Student: The target is a VRR-NUC domain-containing protein from Bacillota.

Target sequence: MGKEKVFENKVKSFLKMNDAYFFKYWGGGNFTKAGVPDIIACIKGRFMGIEIKGPNGKPTELQIHNLKKIDDAGGYGILLYPKDFKIFMNLIHSITTPYRYGHSEDDIFYQGMEEEMYKVLKGVWFHDG

Starting minibinder sequence: MSKSEKKKLEKEQKKIKKKYKKLQKQLKELEKKGGSKEEIKKLREKINDVATKNFDIDDKIEE

Predicted complex (target, then binder):
């Protein structure tokens, strides 16, 4: 089994452990959207597009474009390498309350941690210059 | 793998998932009451180690 597939299985296992709703996106039909992240997930109301790479994998320009579109829409655009898996796990640990249930003082505190972890993950593919 | 072996792995996996969720609750309580950065880091590492054990079991079941 290739290194990318082994890592993808770890990510799926972790998503299941955290009660995420997710599926693999299989493009390639005439009516499918190109460059969509490998995994589309919902975790406590957060929309995530996760592009899985092996250690030496490179994203296409179209894959980066889709991650940016997800980020622009308020979701999580994630380009995920094995070296960054601990940071991804910590992001998931910081997510506590579904968006629908309100924003207590505790929710605001954890949202700050969530934002910081996503900034680190976004920095994998996002460049201002 | 036999049905018996698979059921044994699934039972162990349920125990690991329970421990994982218990540790997640402990982490949230520690963060809420202002635990030190070092305490939080150590608990996160413990949680991630438990998650890794579950990954290994999932791999065996999926074979």
């Amino acid at each position: 089994m290739g290194k990318e597939k082994v890592f993808e299985n770890k990510v799926k296992s972790f998503l299941k452990m955290n009660d995420a709703y997710f599926f693999k996106y299989w493009g390639g039909g005439n009516f499918t959207k190109a460059g969509v992240p490998d995994i589309i997930a919902c975790i406590k109301g957060r929309f995530m597009g996760i592009e899985i790479k092996g250690p030496n994998g490179k994203p296409t320009e179209l894959q980066i474009h889709n991650l940016k579109k997800i980020d622009d829409a308020g979701g999580y655009g994630i380009l995920l390498y094995p070296k960054d898996f601990k940071i991804f796990m910590n992001l998931i640990h910081s997510i506590t309350t579904p968006y629908r249930y309100g924003h207590s003082e505790d929710d605001i505190f954890y949202q700050g941690m969530e934002e910081e972890m996503y900034k680190v993950l976004k920095g994998v593919w996002f460049h201002d210059g | 793998m036999s049905k018996s072996e698979k059921k044994k792995l699934e039972k162990e996996q349920k125990k690991i998932k329970k421990k994982y969720k218990k540790l997640q609750k402990q982490l949230k309580e520690l963060e809420k009451k202002g635990g030190s950065k070092e305490e939080i880091k150590k608990l996160r590492e413990k949680i991630n180690d438990v998650a890794t054990k579950n990954f290994d079991i999932d791999d065996k079941i999926e074979e």

Tutor: All the structures and binding effects here are computational predictions, with no experimental measurements behind them.

Student: The first mutant changes the binder's Lys21 to His, Gln24 to Thr and Glu29 to Phe, all in helix 1. What happens?

Tutor: Lys21 forms a salt bridge with target Asp19 and a hydrogen bond to the backbone of target Met17. Gln24 hydrogen-bonds to target Asn18 and His93, while Glu29 only grazes target Tyr110. The mutant ranks worse and cannot be placed reliably on the target. The shorter side chains at 21 and 24 may miss their polar partners. The starting design remains the parent sequence, on which mutants are built until one outranks it.

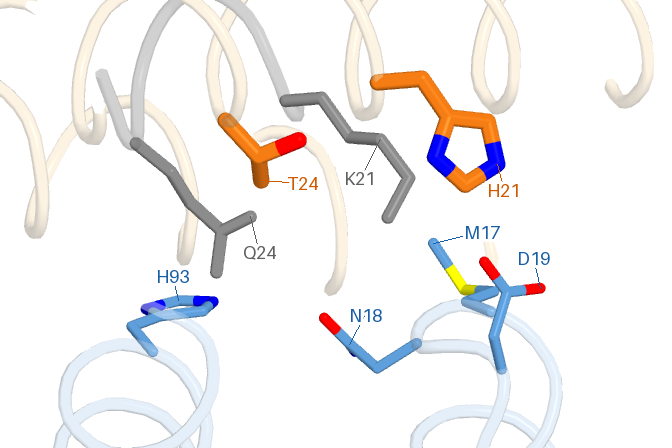
Lys21 to His and Gln24 to Thr near target Met17, Asn18, Asp19 and His93, with old side chains gray, new ones orange and target residues blue. Only one of the repeated predictions is pictured each time, with dashes for its possible hydrogen bonds; the discussion ignores those that don't recur across predictions.

Student: What about Arg44 to Gln, in helix 2?

Tutor: Arg44 rests against target Asn90. This mutation is predicted to impair binding severely, and no dependable pose emerges. That modest contact hardly explains so large a drop.

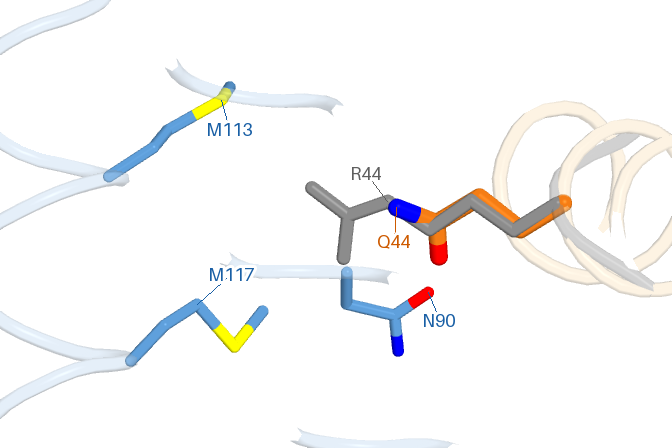
Arg44 to Gln, overlaid on the parent pose beside target Asn90, Met113 and Met117.

Student: And Lys21 to Gln with Asp58 to Glu?

Tutor: Lys21 engages target Met17 and Asp19, and Asp58 in helix 2 hydrogen-bonds to target Ser13. The pair comes out behind in the prediction, its placement uncertain. Removing the positive charge or lengthening the acid could each be responsible.

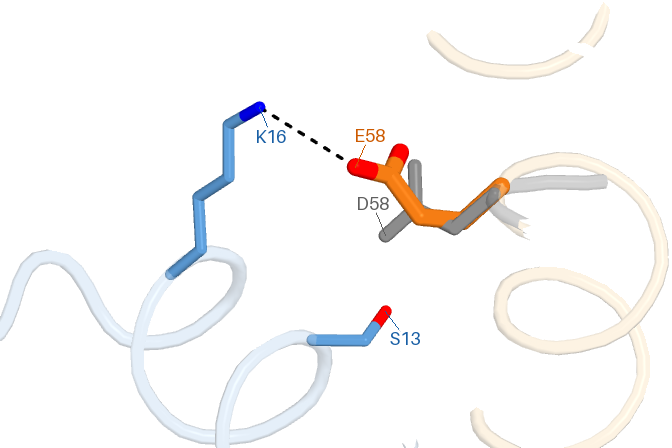
Asp58 to Glu beside target Ser13 and Lys16.

Student: How do Gln24 to Asn, Asn54 to Thr and Phe55 to Trp fare?

Tutor: Gln24 bonds to target Asn18 and His93. In helix 2, Asn54 hydrogen-bonds to target Ser13 and touches Met17, while Phe55 nestles among target Lys10, Ser13, Phe14 and Phe85. The modelled interaction gets much weaker, with no clear pose. Tryptophan may be too bulky, though disturbed hydrogen bonds could also matter.

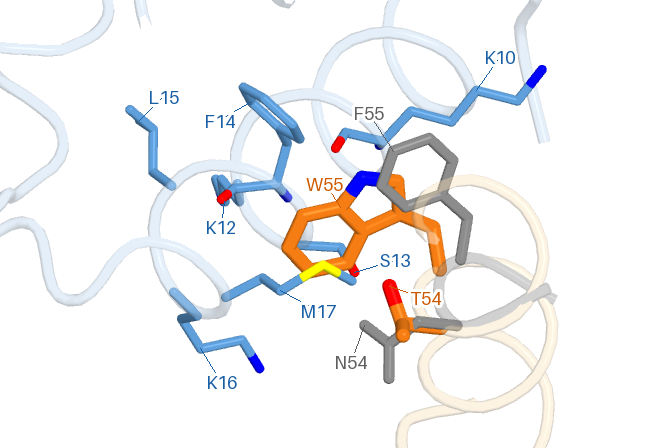
Phe55 to Trp and Asn54 to Thr, overlaid on the parent pose near target Lys10, Ser13, Phe14 and Met17.

Student: What comes of Ile47 to His, Asn48 to Phe and Phe55 to Lys?

Tutor: Along helix 2, Ile47 leans on target His93, Asn48 hydrogen-bonds to it and touches target Met89, and Phe55 covers the patch around target Phe14. This mutant is far inferior by the score, and its contacts are unresolved. Putting polar groups where nonpolar ones sit, and the reverse, probably mismatches this face.

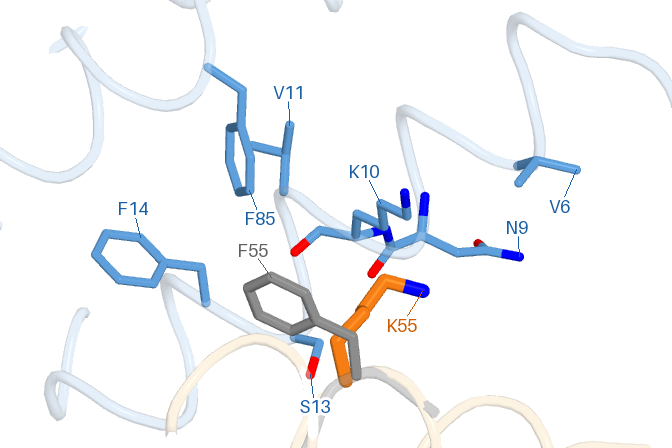
Phe55 to Lys, overlaid on the parent pose near target Lys10, Ser13, Phe14 and Phe85.

Student: What about Glu31 to Ile with Ile47 to Gln?

Tutor: Glu31 in helix 1 lies against target Met113, and Ile47 against target His93. The combination ranks worse, without a trustworthy pose. Losing nonpolar contact with the histidine is one possible cause, but neither mutation is tested alone.

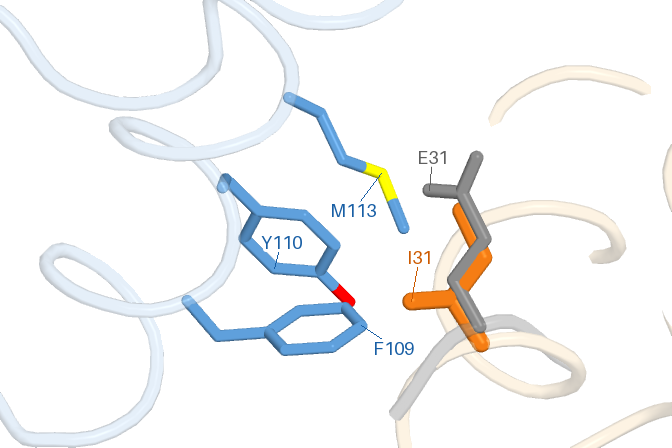
Glu31 to Ile, overlaid on the parent pose near target Phe109, Tyr110 and Met113.

Student: And Phe55 to Tyr by itself?

Tutor: Phe55 sits among target Lys10, Ser13, Phe14 and Phe85. The mutant comes out far behind in the prediction, with no settled binding mode. The only addition is a hydroxyl, which may lack room or a hydrogen-bond partner beside the target's aromatic rings.

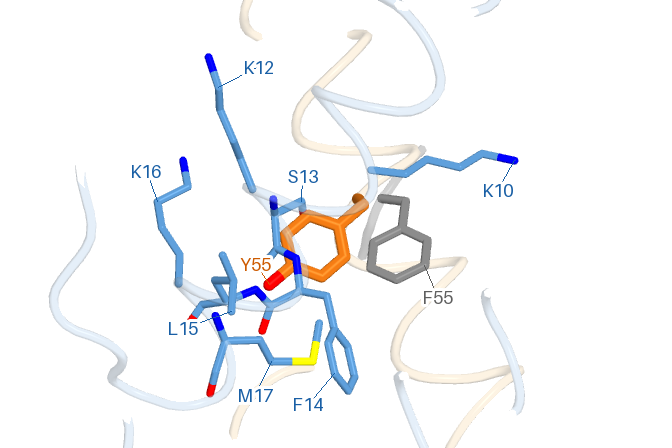
Phe55 to Tyr, overlaid on the parent pose near target Lys10, Ser13 and Phe14.

Student: What does Arg44 to Ile do?

Tutor: It replaces the arginine lying against target Asn90, and ranks about the same, so the parent sequence stays. Isoleucine only brushes target Asn90 and His93. The binder shifts, its Asn48 gaining a hydrogen bond to target Asn90 as its Lys28 leaves target Thr96 and Tyr110. These changes may cancel, and a positive charge at binder position 44 appears dispensable.

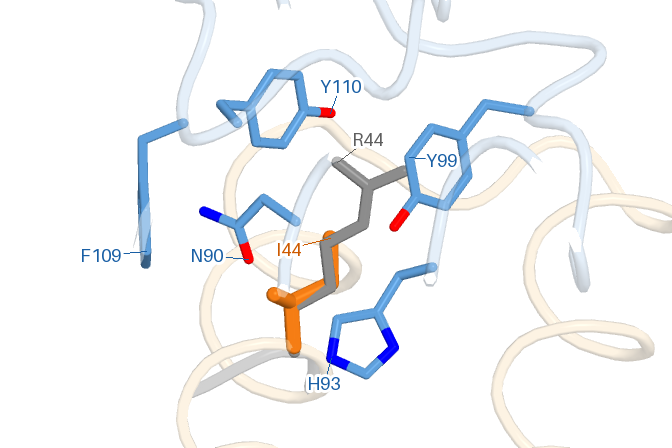
Arg44 to Ile, with the old binder overlaid on the new pose near target Asn90 and His93.

Student: How about Tyr20 to Leu with Glu62 to Pro?

Tutor: Tyr20 in helix 1 contacts target Phe14, Met17, Asn18 and His93, hydrogen-bonding to Asn18. Glu62, at the end of helix 2, scarcely reaches target Lys16. The modelled interaction gets far weaker, leaving the pose in doubt. Leucine may fill the ring's space poorly, and proline may fray the helix.

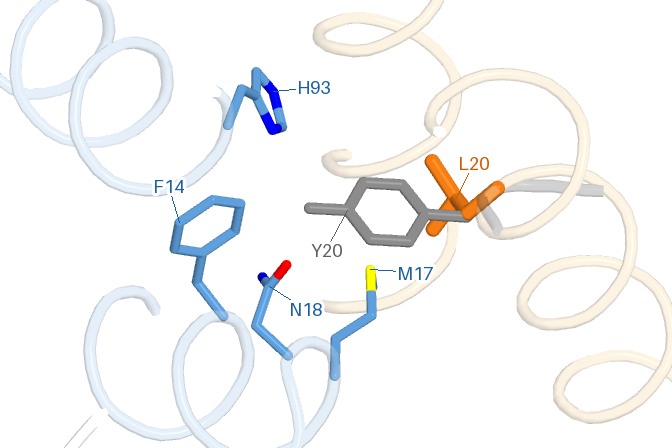
Tyr20 to Leu, overlaid on the parent pose among target Phe14, Met17, Asn18 and His93.

Student: And Arg44 to Lys?

Tutor: Again the contact at stake is with target Asn90. The mutant ranks far worse and has no reliable placement. Keeping the charge is evidently insufficient, though the contacts do not explain why isoleucine is tolerated when lysine and glutamine are not.

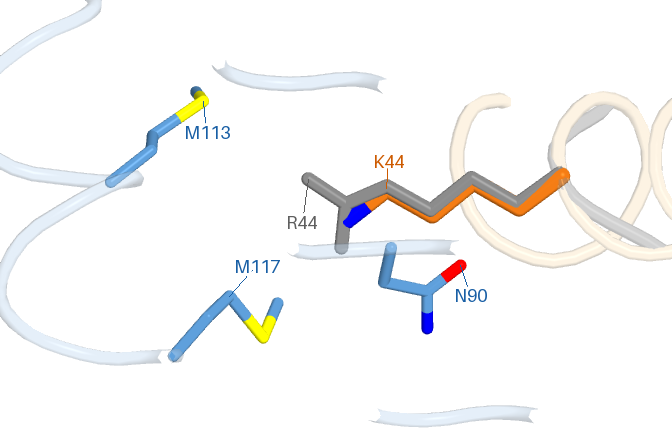
Arg44 to Lys, overlaid on the parent pose beside target Asn90, Met113 and Met117.

Student: What happens with Lys28 to Glu and Phe55 to Gly?

Tutor: Lys28 in helix 1 hydrogen-bonds to the backbone of target His93 and contacts target Thr96 and Tyr110. Phe55 occupies the patch around target Phe14. The score is essentially unchanged, and the parent sequence is retained. Glu28 just skims target Thr97, as Gly55 does target Lys10 and Ser13. In a shifted pose, binder Asp56 forms a salt bridge with target Lys10, binder Asn48 bonds to target Asn90 and binder Arg44 meets target His93, while contacts with target Met113 and Asp106 disappear. The rearrangement may compensate for the missing ring.

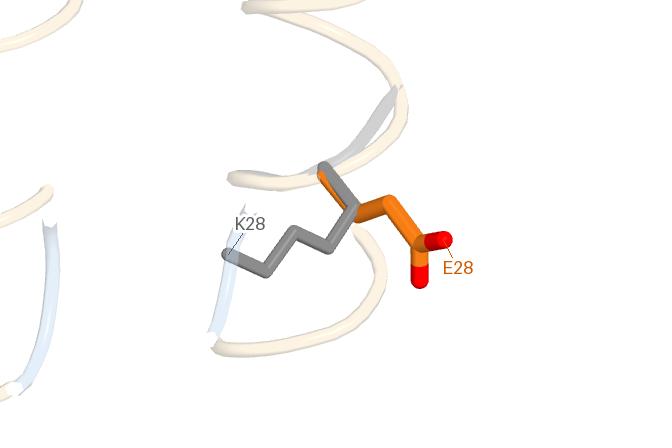
Lys28 to Glu, with the old binder overlaid on the new pose and no target residue close enough to draw.

Student: What about Gln24 to Tyr together with Arg44 to Gln?

Tutor: Gln24 bonds to target Asn18 and His93, and Arg44 touches target Asn90. The mutant is inferior by the score, and its geometry is uncertain. Arg44 to Gln is unfavorable alone and may account for this, so the tyrosine's role is unclear.

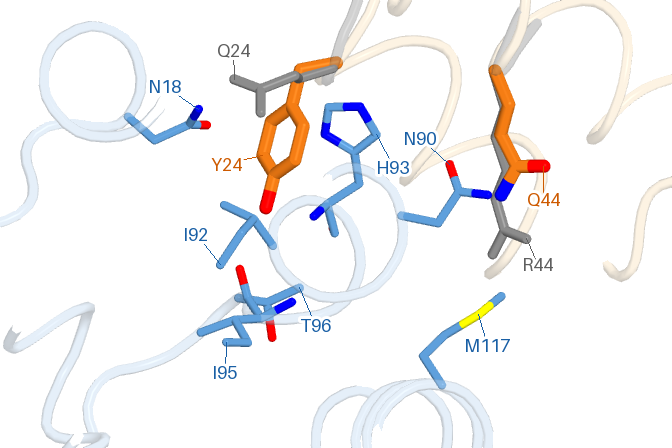
Gln24 to Tyr and Arg44 to Gln, overlaid on the parent pose near target Asn18, Asn90 and His93.

Student: And Tyr20 to Phe?

Tutor: Tyr20 lies among target Phe14, Met17, Asn18 and His93, with its hydrogen bond to Asn18. The mutation is predicted to improve binding, and this becomes the parent sequence. Phe20 keeps contact with target Phe14, Met17 and Asn18 without that bond. The pose adjusts, bringing binder Lys28 and Glu31 against target Thr97. This largely nonpolar site probably suits a plain ring, since the hydrogen bond may not repay the cost of stripping water from a hydroxyl.

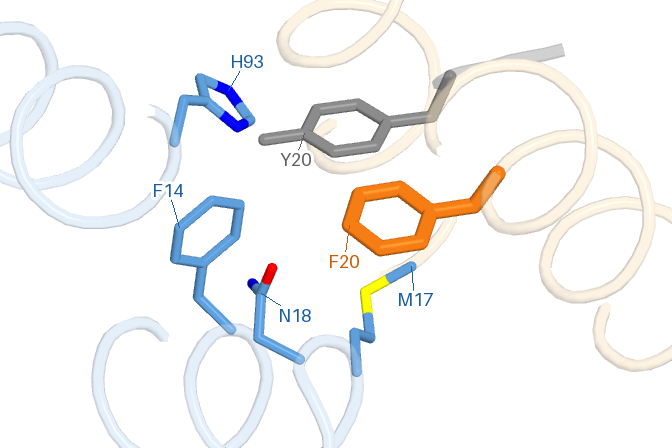
Tyr20 to Phe among target Phe14, Met17, Asn18 and His93.

Student: How do Phe20 to Leu, Lys21 to Tyr and Gly35 to Ala fare?

Tutor: Phe20 touches target Phe14, Met17 and Asn18, Lys21 engages target Met17 and Asp19, and Gly35 in the loop has no lasting contact. The mutant ranks far worse, with no convincing pose. Both mutants carrying Leu20 fall sharply, suggesting a preference for an aromatic ring, although neither isolates it.

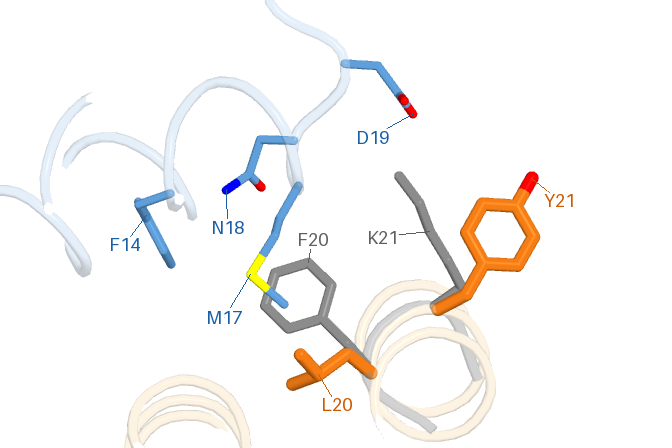
Phe20 to Leu and Lys21 to Tyr, overlaid on the parent pose near target Phe14, Met17, Asn18 and Asp19.

Student: What does Gln24 to Arg do?

Tutor: In this parent sequence, Gln24 hydrogen-bonds to target Asn18. The modelled interaction gets weaker. Arg24 finds no stable partner, the binder moves, and its Lys21 loses hold of target Met17 and Asp19. In this setting, the longer, charged side chain seems to disrupt polar contacts without replacing them.

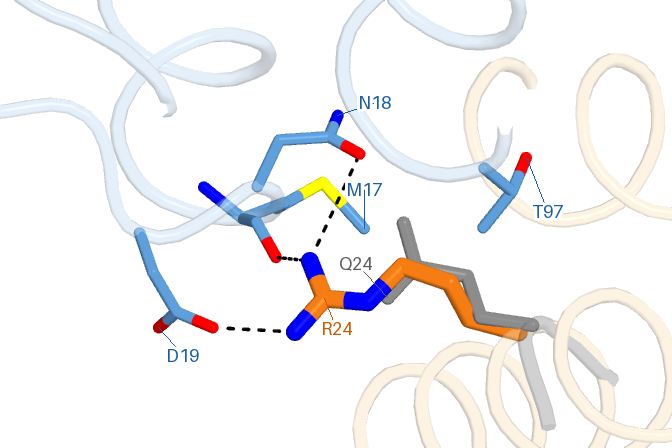
Gln24 to Arg near target Met17, Asn18, Asp19 and Thr97.

Student: What about Arg44 to Phe with Ile47 to Leu?

Tutor: Both old side chains now rest on target His93. The pair comes out ahead in the prediction and joins the parent sequence. Leu47 keeps that contact, while Phe44 spreads across target Asn90, His93, Ser94, Met113 and Met117. Binder Phe20 also reaches target His93. A broad nonpolar ring against methionines is a plausible source of the gain, though Leu47 may contribute.

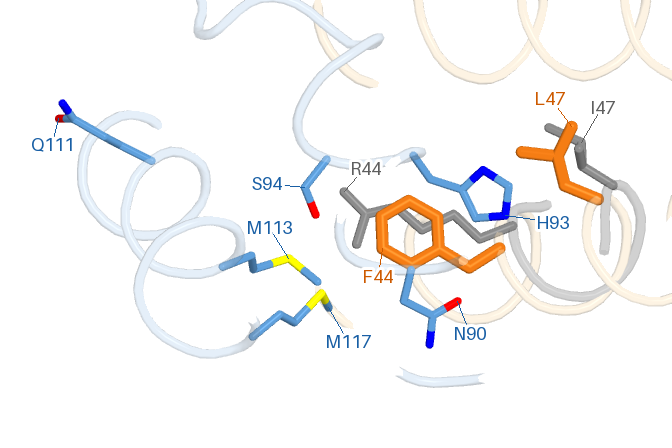
Arg44 to Phe and Ile47 to Leu near target Asn90, His93, Ser94, Met113 and Met117.

Student: And Gln24 to His, Lys33 to Arg and Phe44 to Tyr?

Tutor: Gln24 bonds to target Asn18, Lys33 in helix 1 has no regular partner, and Phe44 covers the patch from target His93 to the nearby methionines. The set is predicted to impair binding greatly, and the pose is undetermined. A hydroxyl may be unwelcome there, but the other mutations cloud that reading.

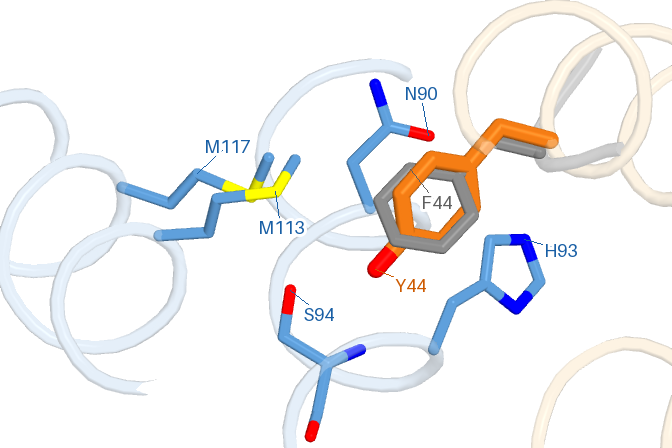
Phe44 to Tyr, overlaid on the parent pose near target Asn90, His93, Met113 and Met117.

Student: What comes of Lys17 to Leu, Gln24 to Arg and Glu31 to Tyr?

Tutor: In helix 1, Lys17 makes no persistent contact and Gln24 bonds to target Asn18. Glu31 touches target Thr97, Arg100 and Tyr110, bonds to the Arg100 backbone, and lies near the like-charged target Asp107. The mutant is superior by the score and becomes the parent sequence.

Leu17 now meets target Met17, and Tyr31 meets target Thr96. Arg24 lies along target Asn18, bonds to the target's Met17 backbone and takes over the salt bridge to target Asp19 from binder Lys21, despite the positive target Lys44 nearby. Added nonpolar contact and relief of acid repulsion may both help. Arg24 alone ranks worse in an earlier parent sequence, so its value seems to depend on its surroundings.

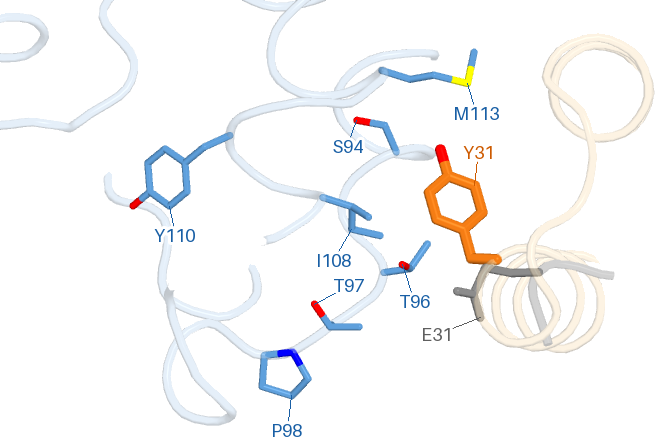
Glu31 to Tyr near target Thr96, Thr97, Tyr110 and Met113.

Student: How about Leu17 to Glu with Phe44 to Leu?

Tutor: Leu17 touches target Met17, and Phe44 spans target Asn90, His93, Ser94, Met113 and Met117. This mutant ranks far worse. Glu17 has no stable contact, and Leu44 keeps only target His93. As the pose slides, binder Arg24 loses target Met17 and Asn18. Reduced nonpolar coverage at both sites is the likely cause.

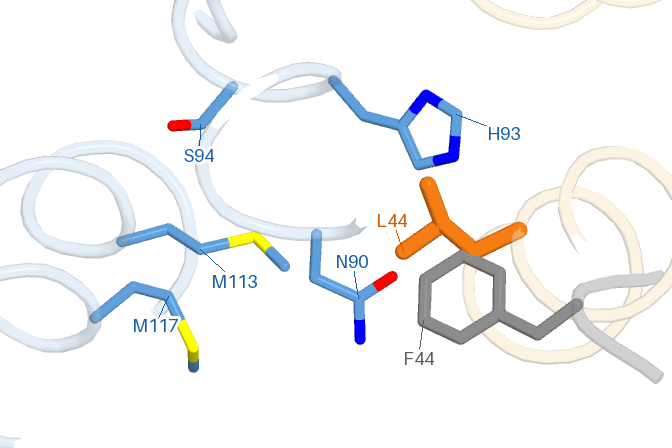
Phe44 to Leu near target Asn90, His93, Ser94, Met113 and Met117.

Student: Which design is best overall?

Tutor: The one carrying Lys17 to Leu, Tyr20 to Phe, Gln24 to Arg, Glu31 to Tyr, Arg44 to Phe and Ile47 to Leu. It ranks far better than the start, and its interface is predicted with confidence.

Final sequence: MSKSEKKKLEKEQKKILKKFKKLRKQLKELYKKGGSKEEIKKLFEKLNDVATKNFDIDDKIEE

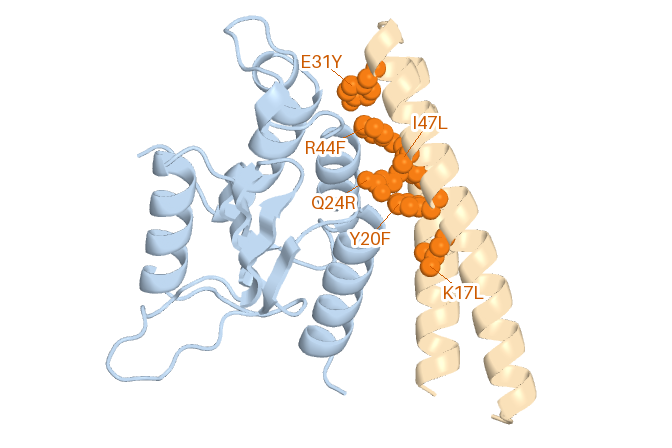
The whole final complex, with the target pale blue, the binder pale orange and side chains that differ from the start as orange spheres.

Student: So what does this target want from a binder?

Tutor: The predictions favor plain aromatic rings at three binder positions: Phe20 against target Phe14, Met17 and His93; Phe44 against target His93, Met113 and Met117; and Phe55 against target Lys10, Phe14 and Phe85. Nonpolar neighbors extend this surface, with binder Leu17 and Ala51 on target Met17, and binder Leu27 and Leu47 on target His93.

Around these, the favored design places matched polar groups. Binder Asn48 bonds to target Asn90 and His93, binder Asn54 and Asp58 bond to target Ser13, and a positive side chain from binder position 21 or 24 pairs with target Asp19.

The predictions argue against tyrosine in place of phenylalanine at binder positions 20 and 55, and against lysine or glutamine at 44. Less certainly, because other mutations accompany them, they disfavor leucine at 20, leucine or tyrosine at 44, tryptophan or lysine at 55, polar residues at 47 and glutamate at 17. Glycine at 55 breaks even alongside Glu28 in a shifted pose, so these preferences are best judged in the context of the whole modelled interface.